Client: The target is molybdopterin converting factor from Corynebacterium: MTTQHSDPAYVYEQTGRVTGTVITDAPLESLAAQASKDTLTQAMGALVRFEGIVRDHDGGQSVATLAYEAHPSAPEELARVAAEVAASHPVRIYAAHRTGDVPIGELAFLVLVASAHRGEAFAACAEVADRVKAEVPIWKKQGLVSGETQWVGIDE

The starting design is an 86-residue minibinder: SLEEEIKEEIKDFRELYKYLKKEKEKGLISKENFERIISLLTSEDDNISNEDMEFLFKEVMKMKDPIKARVFKKVVHRKYGGNSHF

Here is the predicted structure of the unmutated complex.
């Protein structure tokens, strides 16, 4: 017996969706389990997870501290990017970005994309990550081990 | 396509320039700050000092129009964002 979840029309109807977007100073790791449950349904066969993780170096220099600052429009801009990508791909999307002090090794940026088949999820995930870097007004401030402060764009 | 990307870049810069010029005319940014922004965004040098990048980020943080803040971010990212990552 074919279940509703295997019906191609039902599978397609479950795509084109944003399951959540968040900008928060709280650890993103605490959000990931629920975000995965909200994003991956029984009708979806693929889940792609992108993690922007704070490294202990950037541009060949050692990083001592890292903080993110967001323009007041950033939550709406993150939501807009996610919605536009979801409108053009048969996927379900969750995206979150952390602000404030982010310790080395912790998540600054999380993207989850679910789809029926992996190709759509990879394509949409790459597009979300690229557009967030280019369009969403969030910056990182790095305190280098040398004592110098850098303000860099959110492009790695 | 590359052609579409170039058109978008030109459009974005023109939009930002018009906005900043109007803000200067209203007295909402100083002539000095306007000229400094434009100089940094049109510089032939792809390198930017930490002090100048901090200036640009502080200026965008002051912008109240979310569409223009997005455009400002895109212009700065295209010019200076190639070696920065999340």

How does it sit?

Consultant: Its third helix lies against the target's Trp139 and Trp151, while its fourth meets the target's His71, Glu77 and the stretch from Lys133 to Trp139. All structures and binding effects here come from computation, not measurement.

Client: Binder Glu54, in helix 3, rests on target Trp151. Does the E54R mutant bind worse than the start?

Consultant: No, they're predicted to be comparable. Arginine touches the same ring, suggesting charge matters little here. The start remains the running best.

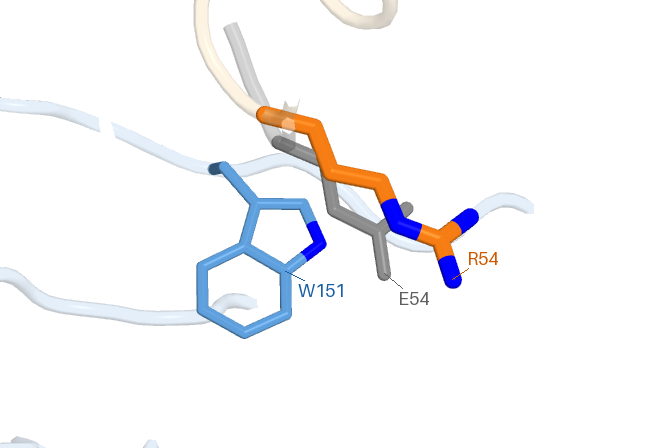
E54R beside target Trp151, with the old side chain gray, the new one orange and target residues blue. Each close-up shows one of several predicted models, with close polar atoms joined by dashes; the discussion ignores those that don't recur across predictions.

Client: Binder His77, in helix 4, meets target Lys133 and Ala134, and binder Gly81, in a loop, grazes target Asp155. Any benefit from H77R with G81K?

Consultant: None; the pair is a large predicted liability. No reliable pose emerges. Added positive charge near target Lys133 may hurt, but neither mutation is isolated.

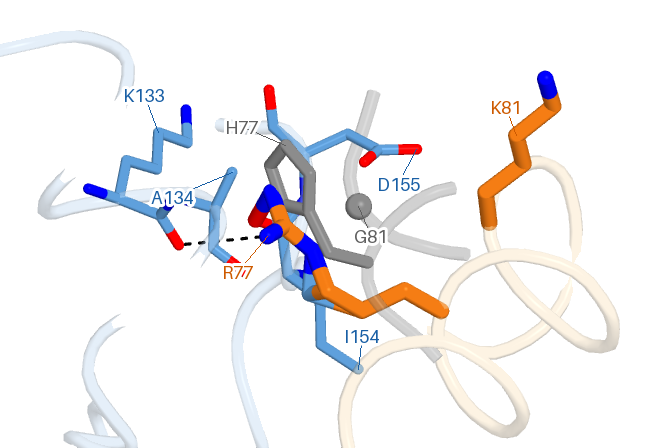
H77R and G81K with target Lys133, Ala134 and Asp155.

Client: Binder Ala69, in helix 4, touches target His71. Is A69R favourable?

Consultant: No, it's predicted to be very unfavourable. Its placement is uncertain; arginine may be too long for this spot.

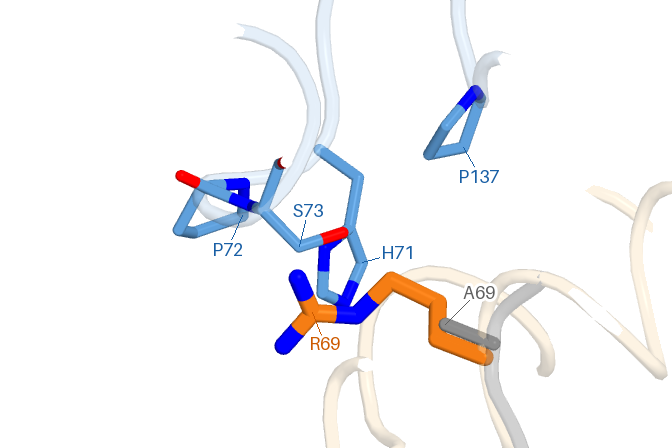
A69R laid onto the earlier pose, near target His71 and Pro137.

Client: At that same His71 contact, is A69S an upgrade or a downgrade?

Consultant: A predicted downgrade, with no dependable pose. Serine is small, so its polarity is the likelier problem.

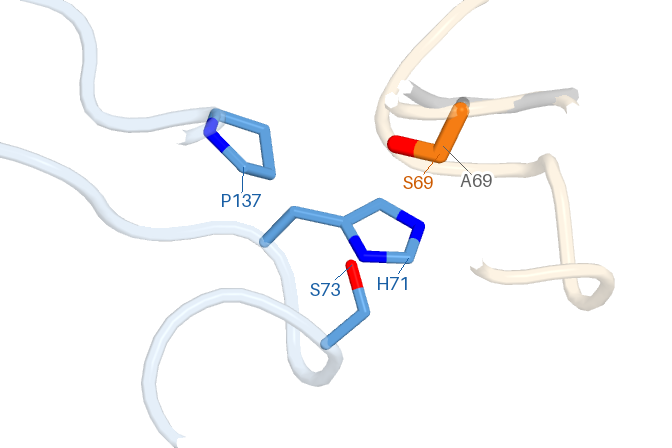
A69S with target His71, Ser73 and Pro137.

Client: Binder Asn50, in helix 3, hydrogen-bonds to target Glu148, and binder Lys73, in helix 4, to the target backbone at Lys133, Val136 and Ile138. Does N50Q with K73R make a stronger partner?

Consultant: No, a far weaker one is predicted, without a clear pose. Arginine's broad tip may not fit among those carbonyls, though N50Q could contribute.

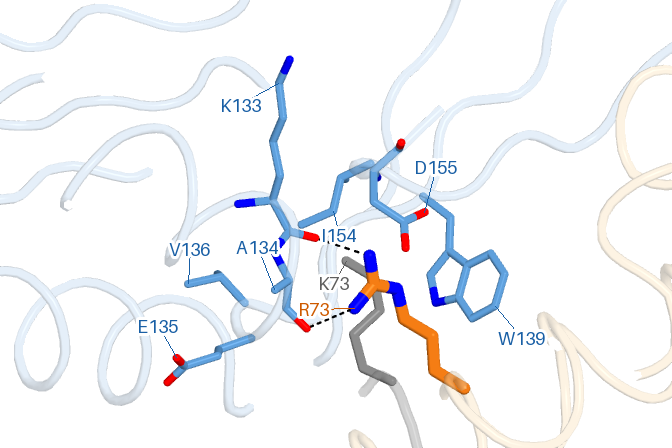
K73R with target Lys133, Val136 and Trp139.

Client: Binder Lys74, in helix 4, lies against target Glu135. Is the K74E mutant worse?

Consultant: Yes, far worse in the prediction. The pose is unresolved, but repulsion between two glutamates is plausible.

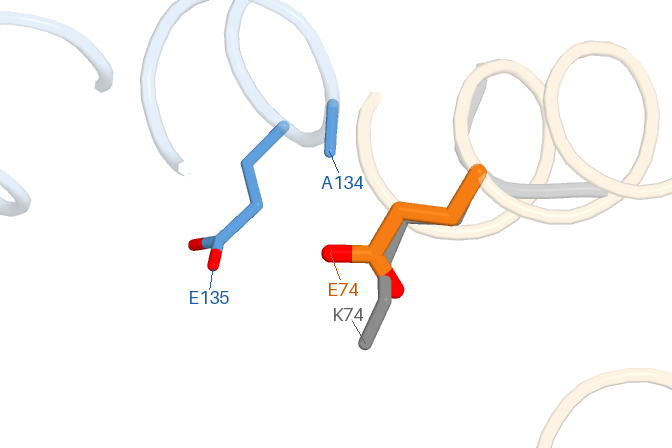
K74E with target Ala134 and Glu135.

Client: Besides its backbone bonds, binder Lys73 contacts target Glu135, Pro137 and Trp139. Any benefit from K73L?

Consultant: None; it's a large computed liability, with no trustworthy pose. Leucine's side chain cannot donate hydrogen bonds, which probably explains the loss.

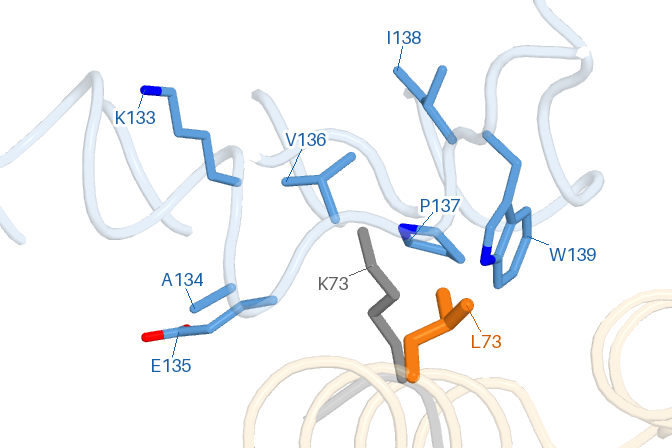
K73L laid onto the earlier pose, beside target Lys133 through Trp139.

Client: In helix 3, binder Phe57 touches target Trp139 and Trp151, and binder Val60 also touches Trp139. Is F57D with V60Y favourable?

Consultant: No, strongly unfavourable as modelled, with placement uncertain. Short, charged aspartate may cover the rings poorly, or tyrosine may crowd them.

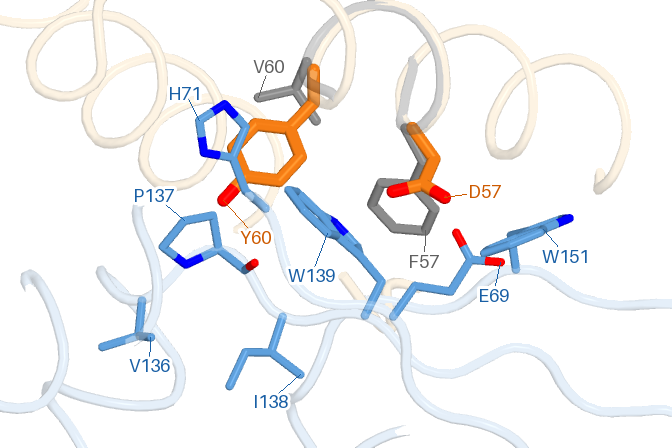
F57D and V60Y laid onto the earlier pose, near target Glu69, Trp139 and Trp151.

Client: Is F57K alone, replacing that phenylalanine against both tryptophans, an upgrade or a downgrade?

Consultant: A predicted upgrade, and the new running best. Lysine keeps both ring contacts, and binder Met61 gains one with target Glu69. A long chain with a positive tip probably suits these electron-rich rings.

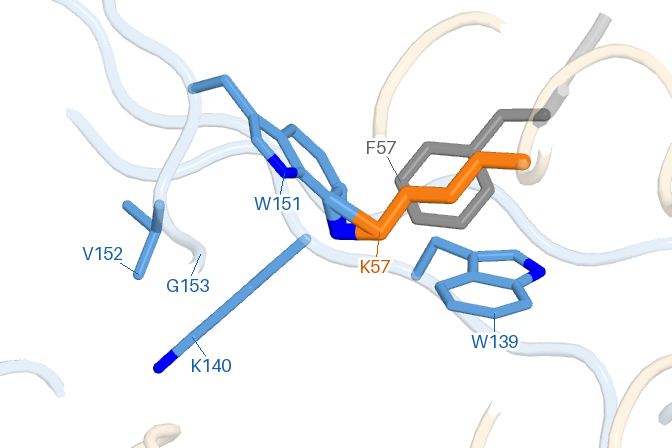
F57K with target Trp139 and Trp151.

Client: Binder Arg70, in helix 4, forms a salt bridge with target Glu77, close to target Arg80. Does R70P make a stronger partner?

Consultant: No, a far weaker one is expected. The pose shifts, and proline touches target Ser73 and Glu77 without the bridge. Losing that attraction likely hurts, and proline may also distort the helix.

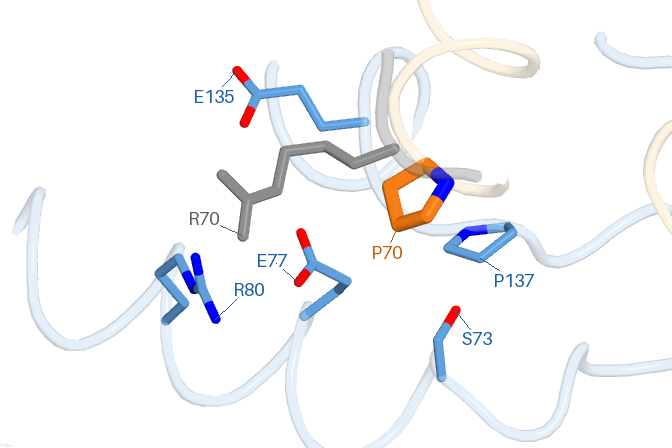
R70P with target Ser73, Glu77 and Arg80.

Client: Binder Asn47, in a loop, has no lasting target contact, while binder His77 meets target Lys133 and Ala134. Is N47L with H77I worse?

Consultant: Yes, predicted binding is much worse, with no settled pose. Losing histidine's fit is a plausible cause, but the loop mutation could matter too.

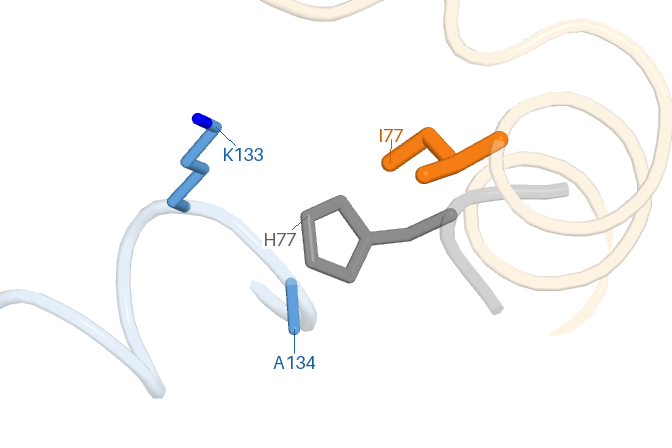
H77I with target Lys133 and Ala134.

Client: Back at binder Ala69, against target His71, is there any benefit from A69V?

Consultant: Yes, a predicted benefit, so it joins F57K in the running best. The pose shifts, and valine reaches target Pro137 as well as His71. Given the serine and arginine results, modest nonpolar bulk seems to fit best.

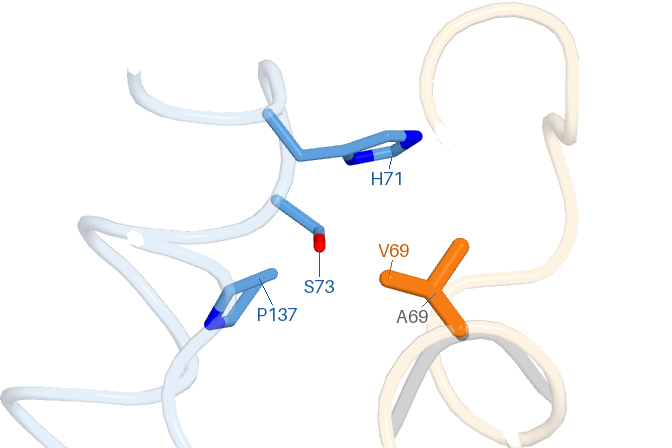
A69V with target His71, Ser73 and Pro137.

Client: Binder Lys57 now touches target Trp139 and hydrogen-bonds to the target's Lys140 backbone. Binder Ser84, in a loop, bonds to target Asp58. Is K57E with S84K favourable?

Consultant: No, it's computed to be unfavourable. In a shifted pose, Glu57 touches both tryptophans but approaches the target's negative Glu69, while Lys84 only brushes the target. Either repulsion or the lost hydrogen bonds could be responsible.

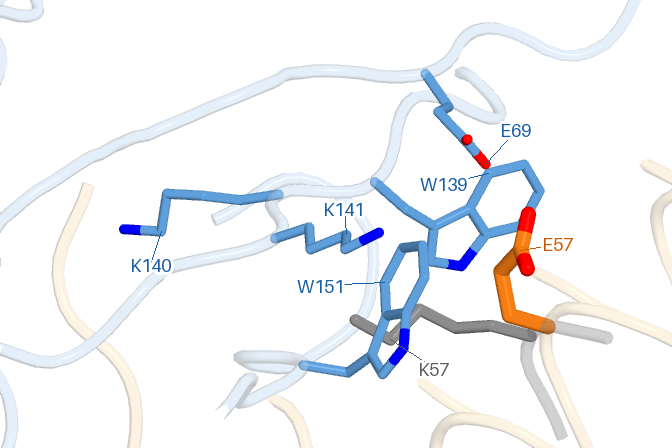
K57E with target Glu69, Trp139, Lys140 and Trp151.

Client: Binder Arg70 still pairs with target Glu77. Is R70K an upgrade or a downgrade?

Consultant: A steep predicted downgrade, lacking a reliable pose. Charge alone seems insufficient; arginine's reach and forked tip may be needed.

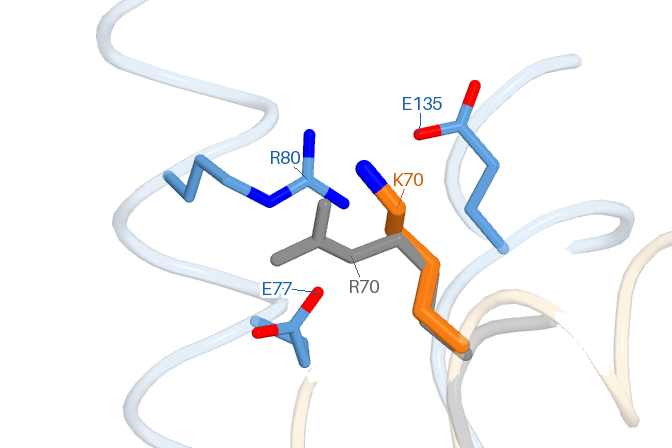
R70K with target Glu77, Arg80 and Glu135.

Client: Binder Lys18, in helix 1, makes no consistent target contact, and binder Val60 rests on target Trp139. Does K18E with V60N make a stronger partner?

Consultant: Yes, a stronger one is predicted, and both mutations carry forward. Asn60 keeps the Trp139 contact and adds a hydrogen bond to it. As the pose shifts, binder Glu54 bonds to target Trp151. These bonds may explain the gain, though K18E's share is unknown.

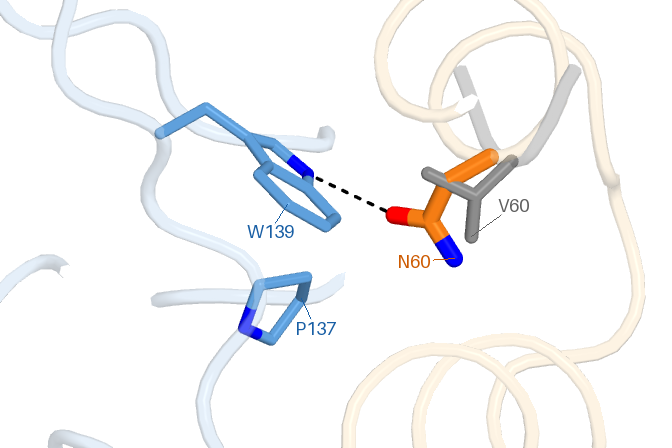
V60N with target Pro137 and Trp139.

Client: Binder Glu54 has that bond, and binder Lys74 touches target Glu135 while bonding backbone to backbone with target Ala134. Is E54Q with K74F worse?

Consultant: Yes, far worse as modelled. Gln54 leaves Trp151 and merely grazes target Lys140 and Lys141. Phe74 touches Ala134 but loses Glu135, as does binder Lys73. Either mutation could account for the drop.

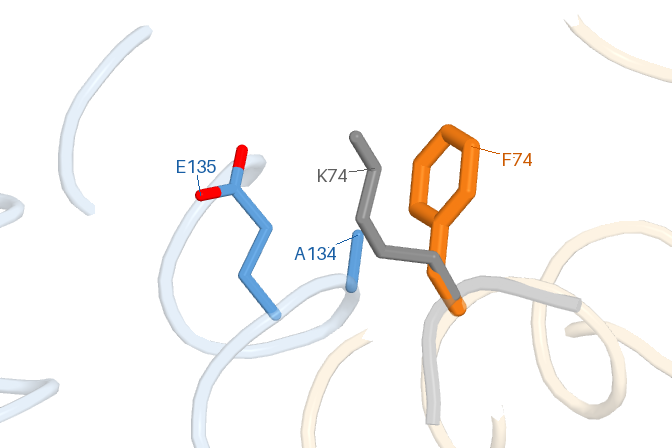
K74F with target Ala134 and Glu135.

Client: Binder Arg70 contacts target Glu77, Arg80 and Glu135, and binder His77 still meets target Lys133 and Ala134. Any benefit from R70E with H77Q?

Consultant: None; a large loss is predicted, and no pose is convincing. Reversing the charge opposite target Glu77 probably hurts, though glutamine's effect can't be separated.

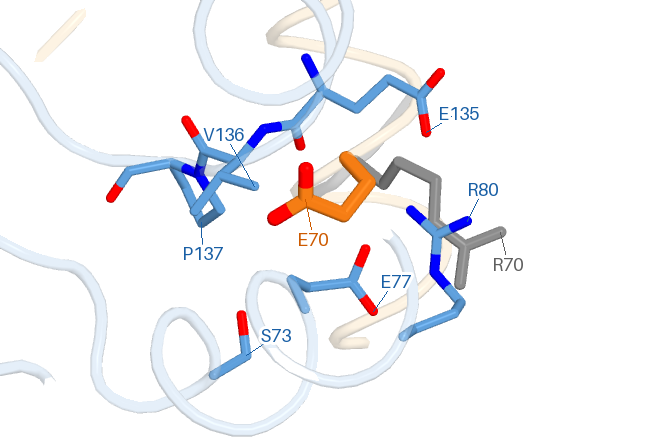
R70E laid onto the earlier pose, near target Glu77, Arg80 and Glu135.

Client: In helix 3, binder Met53 lies on target Trp151, and binder Met61 on target Ala70, His71 and Trp139. Is M53L with M61R favourable?

Consultant: No, the prediction is unfavourable. The binder shifts, Leu53 moves to target Trp139, and Arg61 trades methionine's packing for a salt bridge with target Glu69. The new contacts apparently don't repay the lost ones.

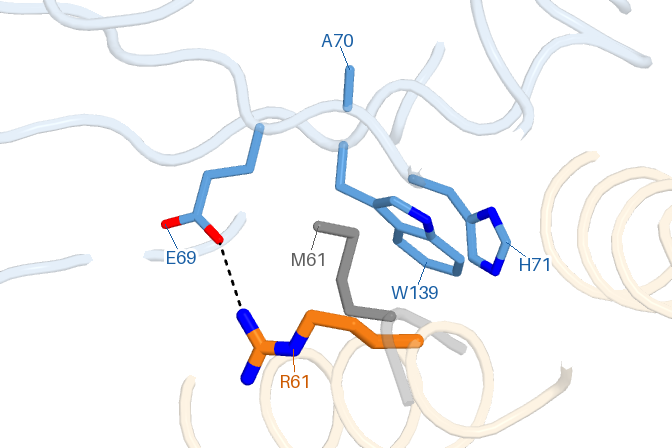
M61R with target Glu69, Ala70, His71 and Trp139.

Client: Which design is best overall?

Consultant: The one carrying K18E, F57K, V60N and A69V, with a confidently modelled interface and far better predicted binding than the start: SLEEEIKEEIKDFRELYEYLKKEKEKGLISKENFERIISLLTSEDDNISNEDMEFLKKENMKMKDPIKVRVFKKVVHRKYGGNSHF

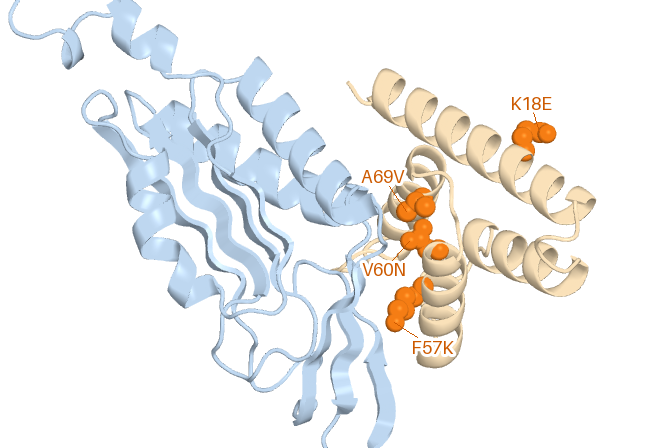
The final complex, target pale blue and binder pale orange, with side chains that differ from the start as orange spheres.

Client: What does this target want from a binder?

Consultant: On binder helix 3, the predictions favour side chains that cover target Trp139 and Trp151: nonpolar Met53 and Met61, hydrogen-bonding Glu54 and Asn60, and long, positive Lys57, which in the final design also pairs with target Glu69. Position 54 tolerates arginine, at least in the starting design.

On helix 4, they favour compact, nonpolar Val69 against target His71 and Pro137, Arg70 bridging to target Glu77, Lys73 bonding to the target backbone, and Lys74 beside target Glu135. Binder His77 looks worth keeping, although it, like Met53, Asn60 and Met61, is judged only from paired mutations.

They argue against serine or arginine at binder position 69, leucine at 73, glutamate at 74 and probably acidic residues at 57. At 70, even the conservative swap to lysine is predicted to cost heavily.